The target is a Mov34/MPN/PAD-1 family protein from a Thermoplasmatota archaeon.

Target sequence: MSLFGKKEITGITERVLKMVSESAKDAHPNEFAAGLREIDGVISELILVPGTVSGPVSAILKLTNLPVDYSIVGVVHTHPGRNPSPSKKDFNMFGRYGRIHIIMAYPYDLDSWQAYDSTGKEIDLEIIR

Starting minibinder: MTAFERALAQLAAIPPGGRRVLEIRREDLSFRELARVRRAFSDYILVVRITPRTFRIEAEAPQ

Folding the sequences together gives this model.
């Protein structure tokens, strides 16, 4: 076992992706960001923190103020442009918090997102219905 | 009274520093309505869990 007590993250529910999509469209052109929580290796919940969140940095800061929860595996944030690739700022942050980072880009559909590990390497997640 | 209106009223009734859990059926509240609740209570700590059947909102009101 490469990680003590932690499950490999292999999937994400369609419902979570749809919530990110709806929230991103509502926030556009501002960024949306939220925490990602897994159940049995599948990202199944969003953690929505208080106040205006202006990107993944502010979301991470607020998440670290919550009681420790090992099921929180990372952060999703959105880009108002069409590019789901991480910026230099995003790359720097990937190593500071969580195991998985997801970026959803305009037009915020289920074909416009990408997941990354803490090193910024792209990973594939199965969409669970 | 809609589930949206009921959620707003229940959150507003939490006393300063108080905590409450709301469970709302998925069919009774749209994602857009949930986003509106979050904006209206942006100074609260709201943890939203999305299950197949519910939105589970754990809320803590500011002091």
């Amino acid at each position: 076992m490469s990680l003590f007590g932690k499950k490999e993250i292999t999937g994400i529910t369609e419902r979570v992706l749809k919530m990110v999509s709806e929230s991103a469209k509502d926030a556009h052109p501002n960024e949306f960001a939220a925490g990602l929580r897994e159940i049995d290796g599948v990202i199944s919940e969003l953690i929505l923190v208080p106040g205006t969140v202006s990107g993944p940095v502010s979301a991470i800061l607020k998440l670290t103020n919550l009681p420790v929860d090992y099921s929180i595996v990372g952060v999703v944030h959105t880009h108002p442009g069409r590019n789901p690739s991480p910026s230099k700022k995003d790359f720097n942050m990937f190593g500071r918090y969580g195991r998985i980072h997801i970026i959803m880009a305009y037009p915020y559909d289920l074909d416009s997102w990408q997941a990354y590990d803490s090193t910024g390497k792209e990973i594939d997640l199965e969409i669970i219905r | 009274m809609t589930a949206f209106e009921r959620a707003l009223a229940q959150l507003a009734a939490i006393p300063p520093g108080g905590r409450r859990v709301l469970e709302i059926r998925r069919e009774d509240l749209s994602f857009r309505e949930l986003a509106r609740v979050r904006r209206a209570f942006s100074d609260y700590i709201l943890v939203v869990r999305i299950t197949p059947r519910t939105f589970r909102i754990e809320a803590e009101a500011p002091q």

All structures and binding effects described here are computed rather than measured, and may be mistaken.

The first variant combines F31K and L34N in the binder's second helix and is predicted to bind far more weakly than the start. F31 originally rests against target K18, M19 and E22, and L34 also touches M19. With both made polar, the binder cannot be placed reliably. Lost hydrophobic cover over M19 is a likely cause, though the two effects cannot be separated.

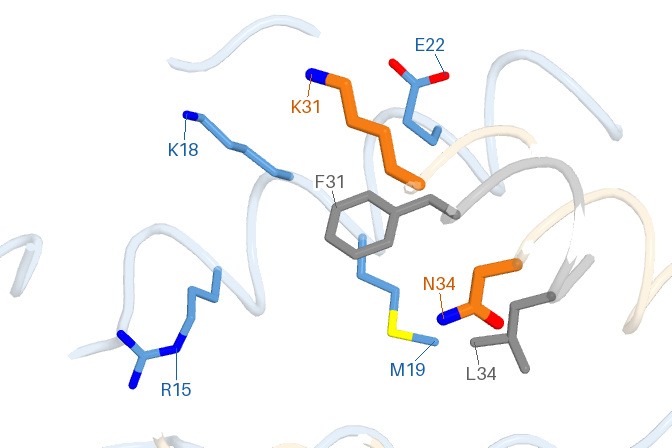
Binder F31K and L34N near target R15, K18, M19 and E22, with old side chains in gray, new ones in orange and target residues in blue. These views use one predicted model apiece and draw its polar contacts as dashes; the discussion ignores those that don't recur across predictions.

S42N, in a binder loop, leaves predicted binding essentially unchanged. S42 shares a backbone hydrogen bond with target G51, whereas N42 makes no lasting contact, suggesting that the bond is dispensable. Serine stays.

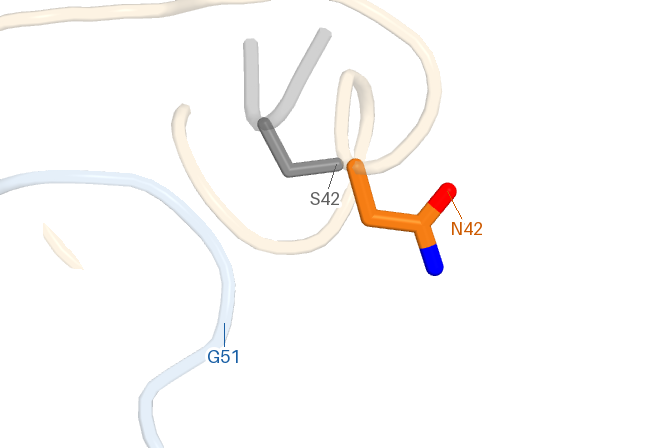
Binder S42N beside target G51.

F31D alone is expected to reduce affinity. Aspartate removes the ring that covers target M19 and would bring a negative charge near target E22. Either could explain why no dependable binding mode emerges.

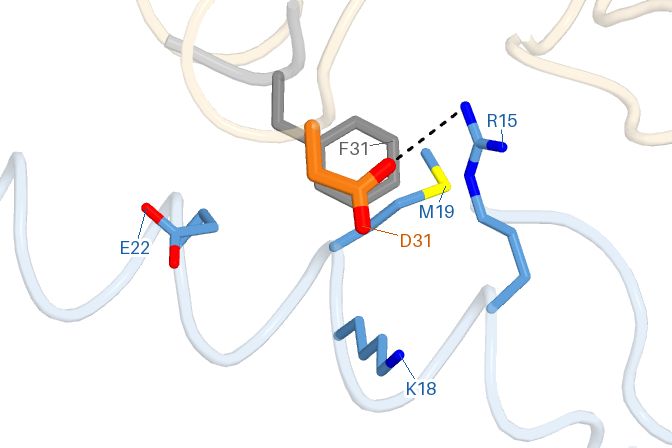
Binder F31D with target R15, K18, M19 and E22.

Pairing F31I with V48A gives a much poorer predicted binder, with no well-defined placement. V48, on the binder's second strand, normally lies against target L48. Both new side chains are nonpolar but smaller, so size or shape probably matters at one or both sites.

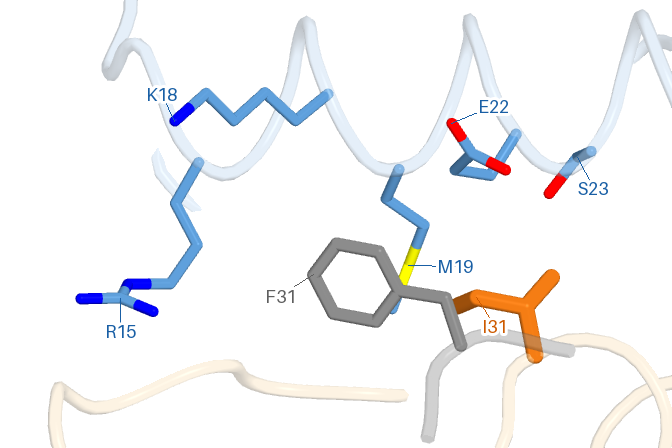
Binder F31I with target R15, K18, M19, E22 and S23.

R39E, in the second helix, is expected to hurt. The arginine forms a salt bridge with target D26, while glutamate finds no consistent partner, as might be expected when an attraction becomes a repulsion.

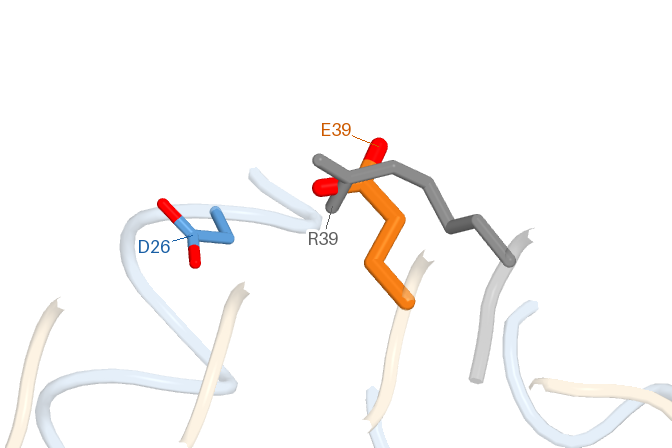
Binder R39E beside target D26.

With I45S and T51W together, predicted binding is greatly reduced. I45, on the second strand, sits against target P50 and L66, while loop residue T51 only grazes target R15. The variant's position on the target is uncertain. Serine may give up useful hydrophobic packing, tryptophan may be too bulky, or both.

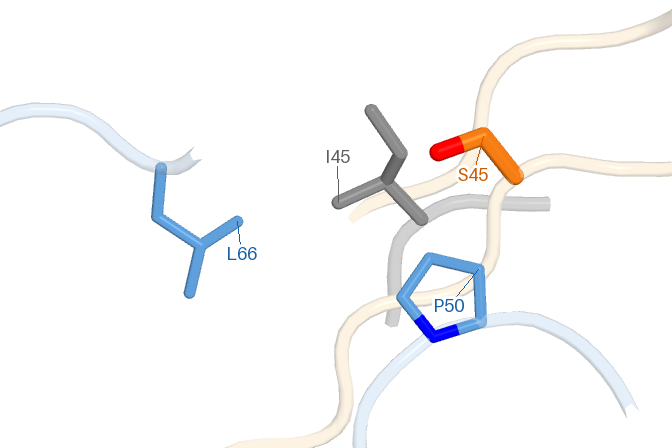
Binder I45S with target P50 and L66.

R49E and I50H, neighbors on the second strand, are together expected to hurt badly. R49 has a salt bridge to target E45, and I50 contacts target M19. The substitutions would set acid against acid and put a polar ring at a nonpolar contact, but the modelled complex is too uncertain to show which matters more.

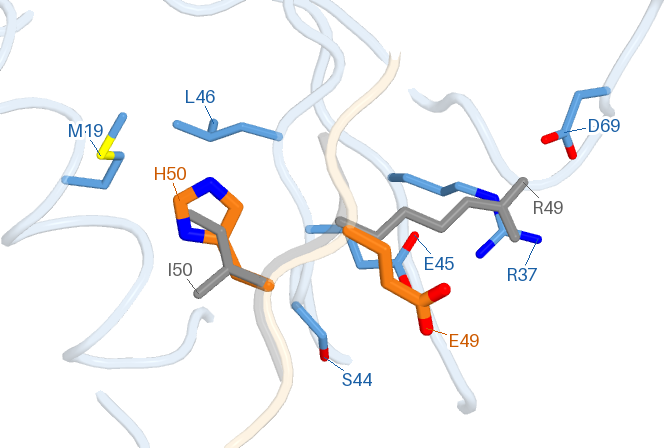
Binder R49E and I50H laid onto the earlier pose, near target M19, R37, E45 and L46.

I50Y on its own is predicted to bind far more weakly. No convincing complex forms, possibly because the space beside target M19 cannot take an aromatic ring. The starting sequence remains the working design.

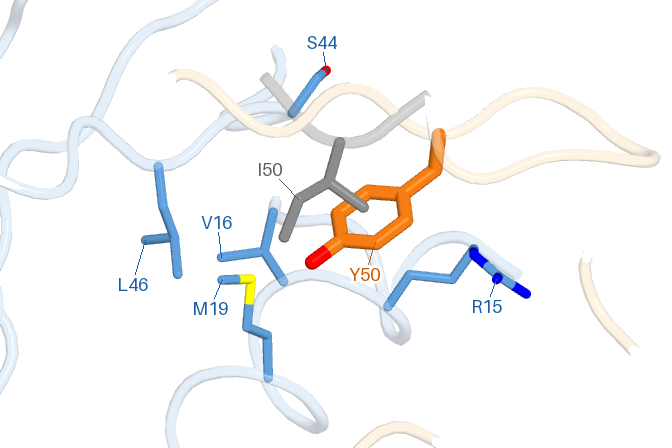
Binder I50Y among target R15, V16, M19, S44 and L46.

R25P in the first strand, combined with L46I in the second, is expected to enhance affinity. Neither residue at position 25 holds a target contact. Binder L46 brushes target L48, and I46 extends that light touch to V49 and P50.

The binder also shifts. Its F31 gains target S23, its R38 hydrogen bonds to the backbone of target V49, and its V47 reaches target L66. In exchange, binder F31, L34 and R49 lose their packing on target K18, M19 and E45, respectively. Proline restricts the backbone and isoleucine favors strands, so the benefit may lie in how the binder is seated, though neither can be credited alone. Both enter the working design.

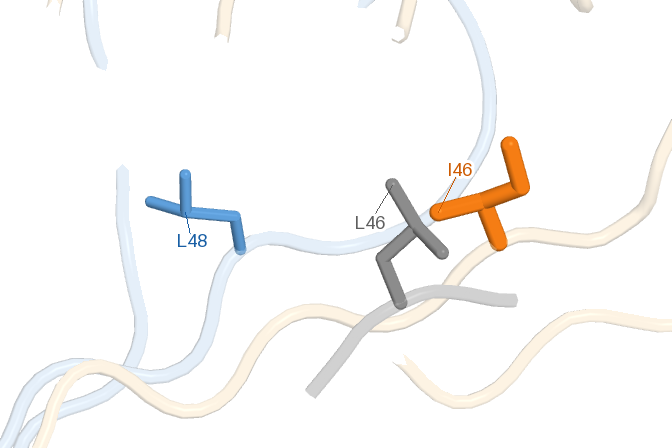
Binder L46I beside target L48.

I46E makes a far poorer predicted binder, with no reliable docking. The isoleucine's faint contacts with target L48, V49 and P50 hardly explain so large a loss. A charge here may disturb the binder's own packing or sit badly beside this nonpolar stretch.

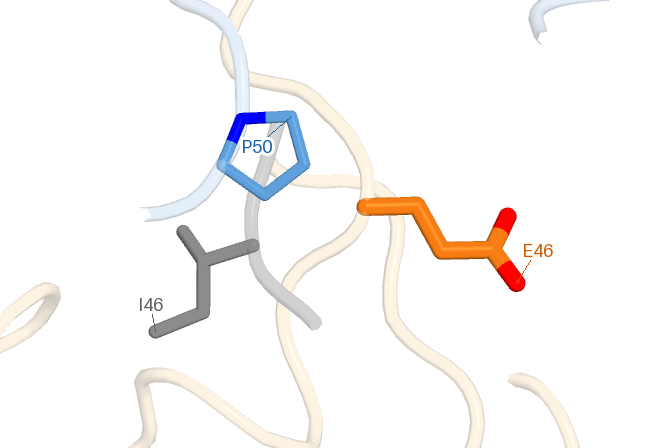
Binder I46E beside target P50.

Predicted binding is improved by the loop substitution R26N. R26 lies against target R15, holding two positive charges close together. Asparagine keeps the contact and adds a hydrogen bond, while binder P52 gains packing on target I39. Trading repulsion for a neutral polar partner plausibly explains the gain, and N26 is carried forward.

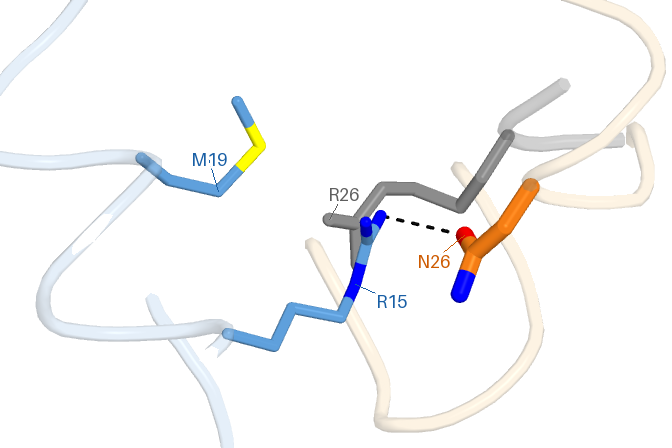
Binder R26N with target R15 and M19.

I50Q is expected to reduce affinity sharply. In the working design, I50 nestles against target M19, L46 and L48, and its backbone hydrogen bonds to that of L46. Glutamine instead touches and hydrogen bonds to target R15, with the binder in a different pose. That bond appears to be poor compensation for the lost strand pairing and nonpolar contacts.

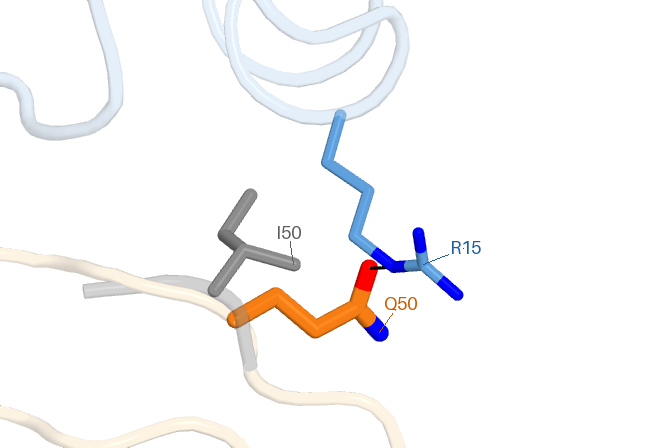
Binder I50Q near target R15, with the old binder laid onto the new pose.

V47M, on the second strand, makes little difference to predicted binding. Valine contacts target L66, whereas methionine lies on target I47 and P50. One hydrophobic arrangement seems about as useful as the other, and the working design keeps valine.

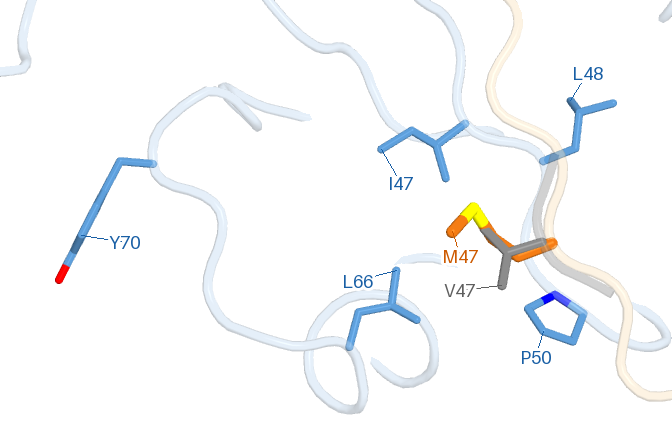
Binder V47M among target I47, L48, P50, L66 and Y70.

I50A is expected to help. Alanine gives up packing on target L46 and L48 but keeps the M19 contact and the backbone bond to L46. Meanwhile binder F31 reaches target L48, and binder R49 meets target R37. Isoleucine may have overfilled the site, with a methyl group letting the surrounding interface settle. A50 joins the working design.

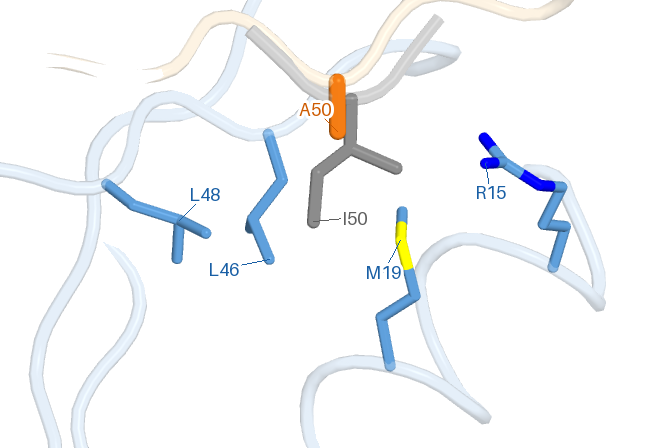
Binder I50A with target R15, M19, L46 and L48.

The A50H variant is predicted to bind much more weakly. Histidine touches target M19 and hydrogen bonds to target R15, but the backbone bond to target L46 disappears and the binder moves. Binder F31 and L34 pick up contacts on the target helix, yet F31 leaves target L48, and binder N26 and R38 lose their hydrogen bonds to target R15 and V49. The ring seems to displace the binder at the expense of several interactions.

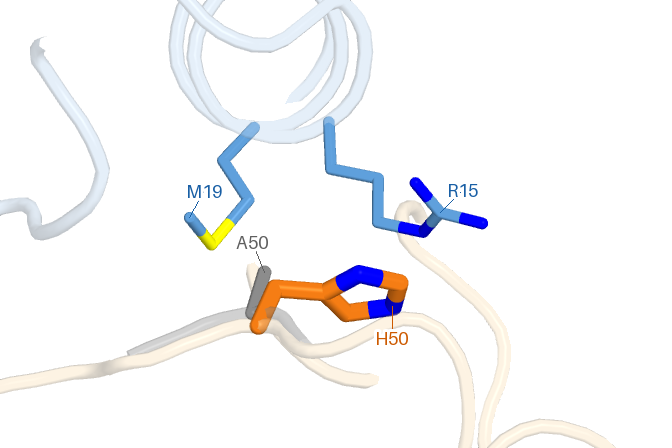
Binder A50H near target R15 and M19, with the old binder laid onto the new pose.

A50V reduces predicted binding. Valine keeps the backbone bond and restores the packing on target L46 and L48 that isoleucine had, but binder F31 loses target E22 and binder V47 loses target P50. Even modest branching here apparently costs more elsewhere than it gains locally, so alanine stays.

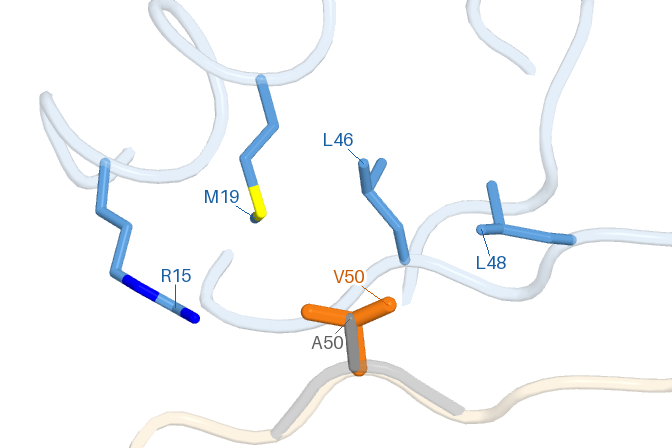
Binder A50V with target R15, M19, L46 and L48.

The best design overall carries R25P, R26N, L46I and I50A. It is predicted to bind far more tightly than the start, through a confidently modelled interface.

Final sequence: MTAFERALAQLAAIPPGGRRVLEIPNEDLSFRELARVRRAFSDYIIVVRATPRTFRIEAEAPQ

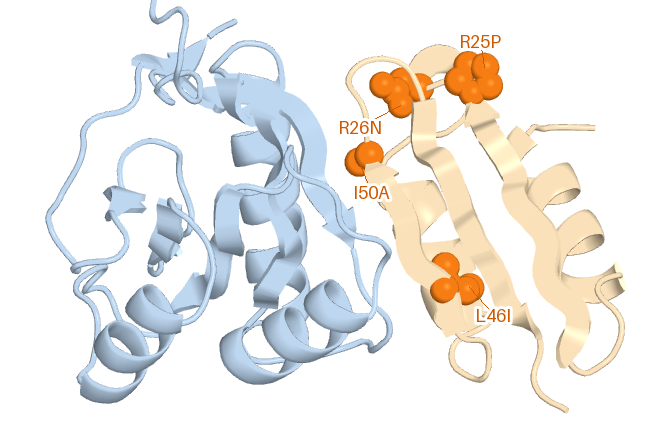
The final complex, with the target in pale blue, the binder in pale orange and side chains that differ from the start as orange spheres.

The predictions favor a binder strand that pairs with the target's, using backbone hydrogen bonds from binder V48 to target L48 and from binder A50 to target L46. Position 50 does best with a small nonpolar side chain: alanine is preferred to valine and isoleucine, while tyrosine, histidine and glutamine are strongly disfavored. Hydrophobic residues at binder 45 and 47 cover target P50 and L66, with valine or methionine acceptable at 47. Binder P25 and I46 are favored as a pair despite little direct contact.

On the binder helix, the predictions favor phenylalanine at 31, over target M19, E22 and L48, and arginine over glutamate at 39, although its salt bridge to target D26 is not among the final contacts. Binder R38 bonds to the backbone of target V49 and binder R49 pairs with target E45, but neither is tested alone. Facing target R15, neutral asparagine suits binder position 26 better than arginine. The substitutions to avoid are acids at binder 31, 39 and 46, and bulky or polar side chains at 50.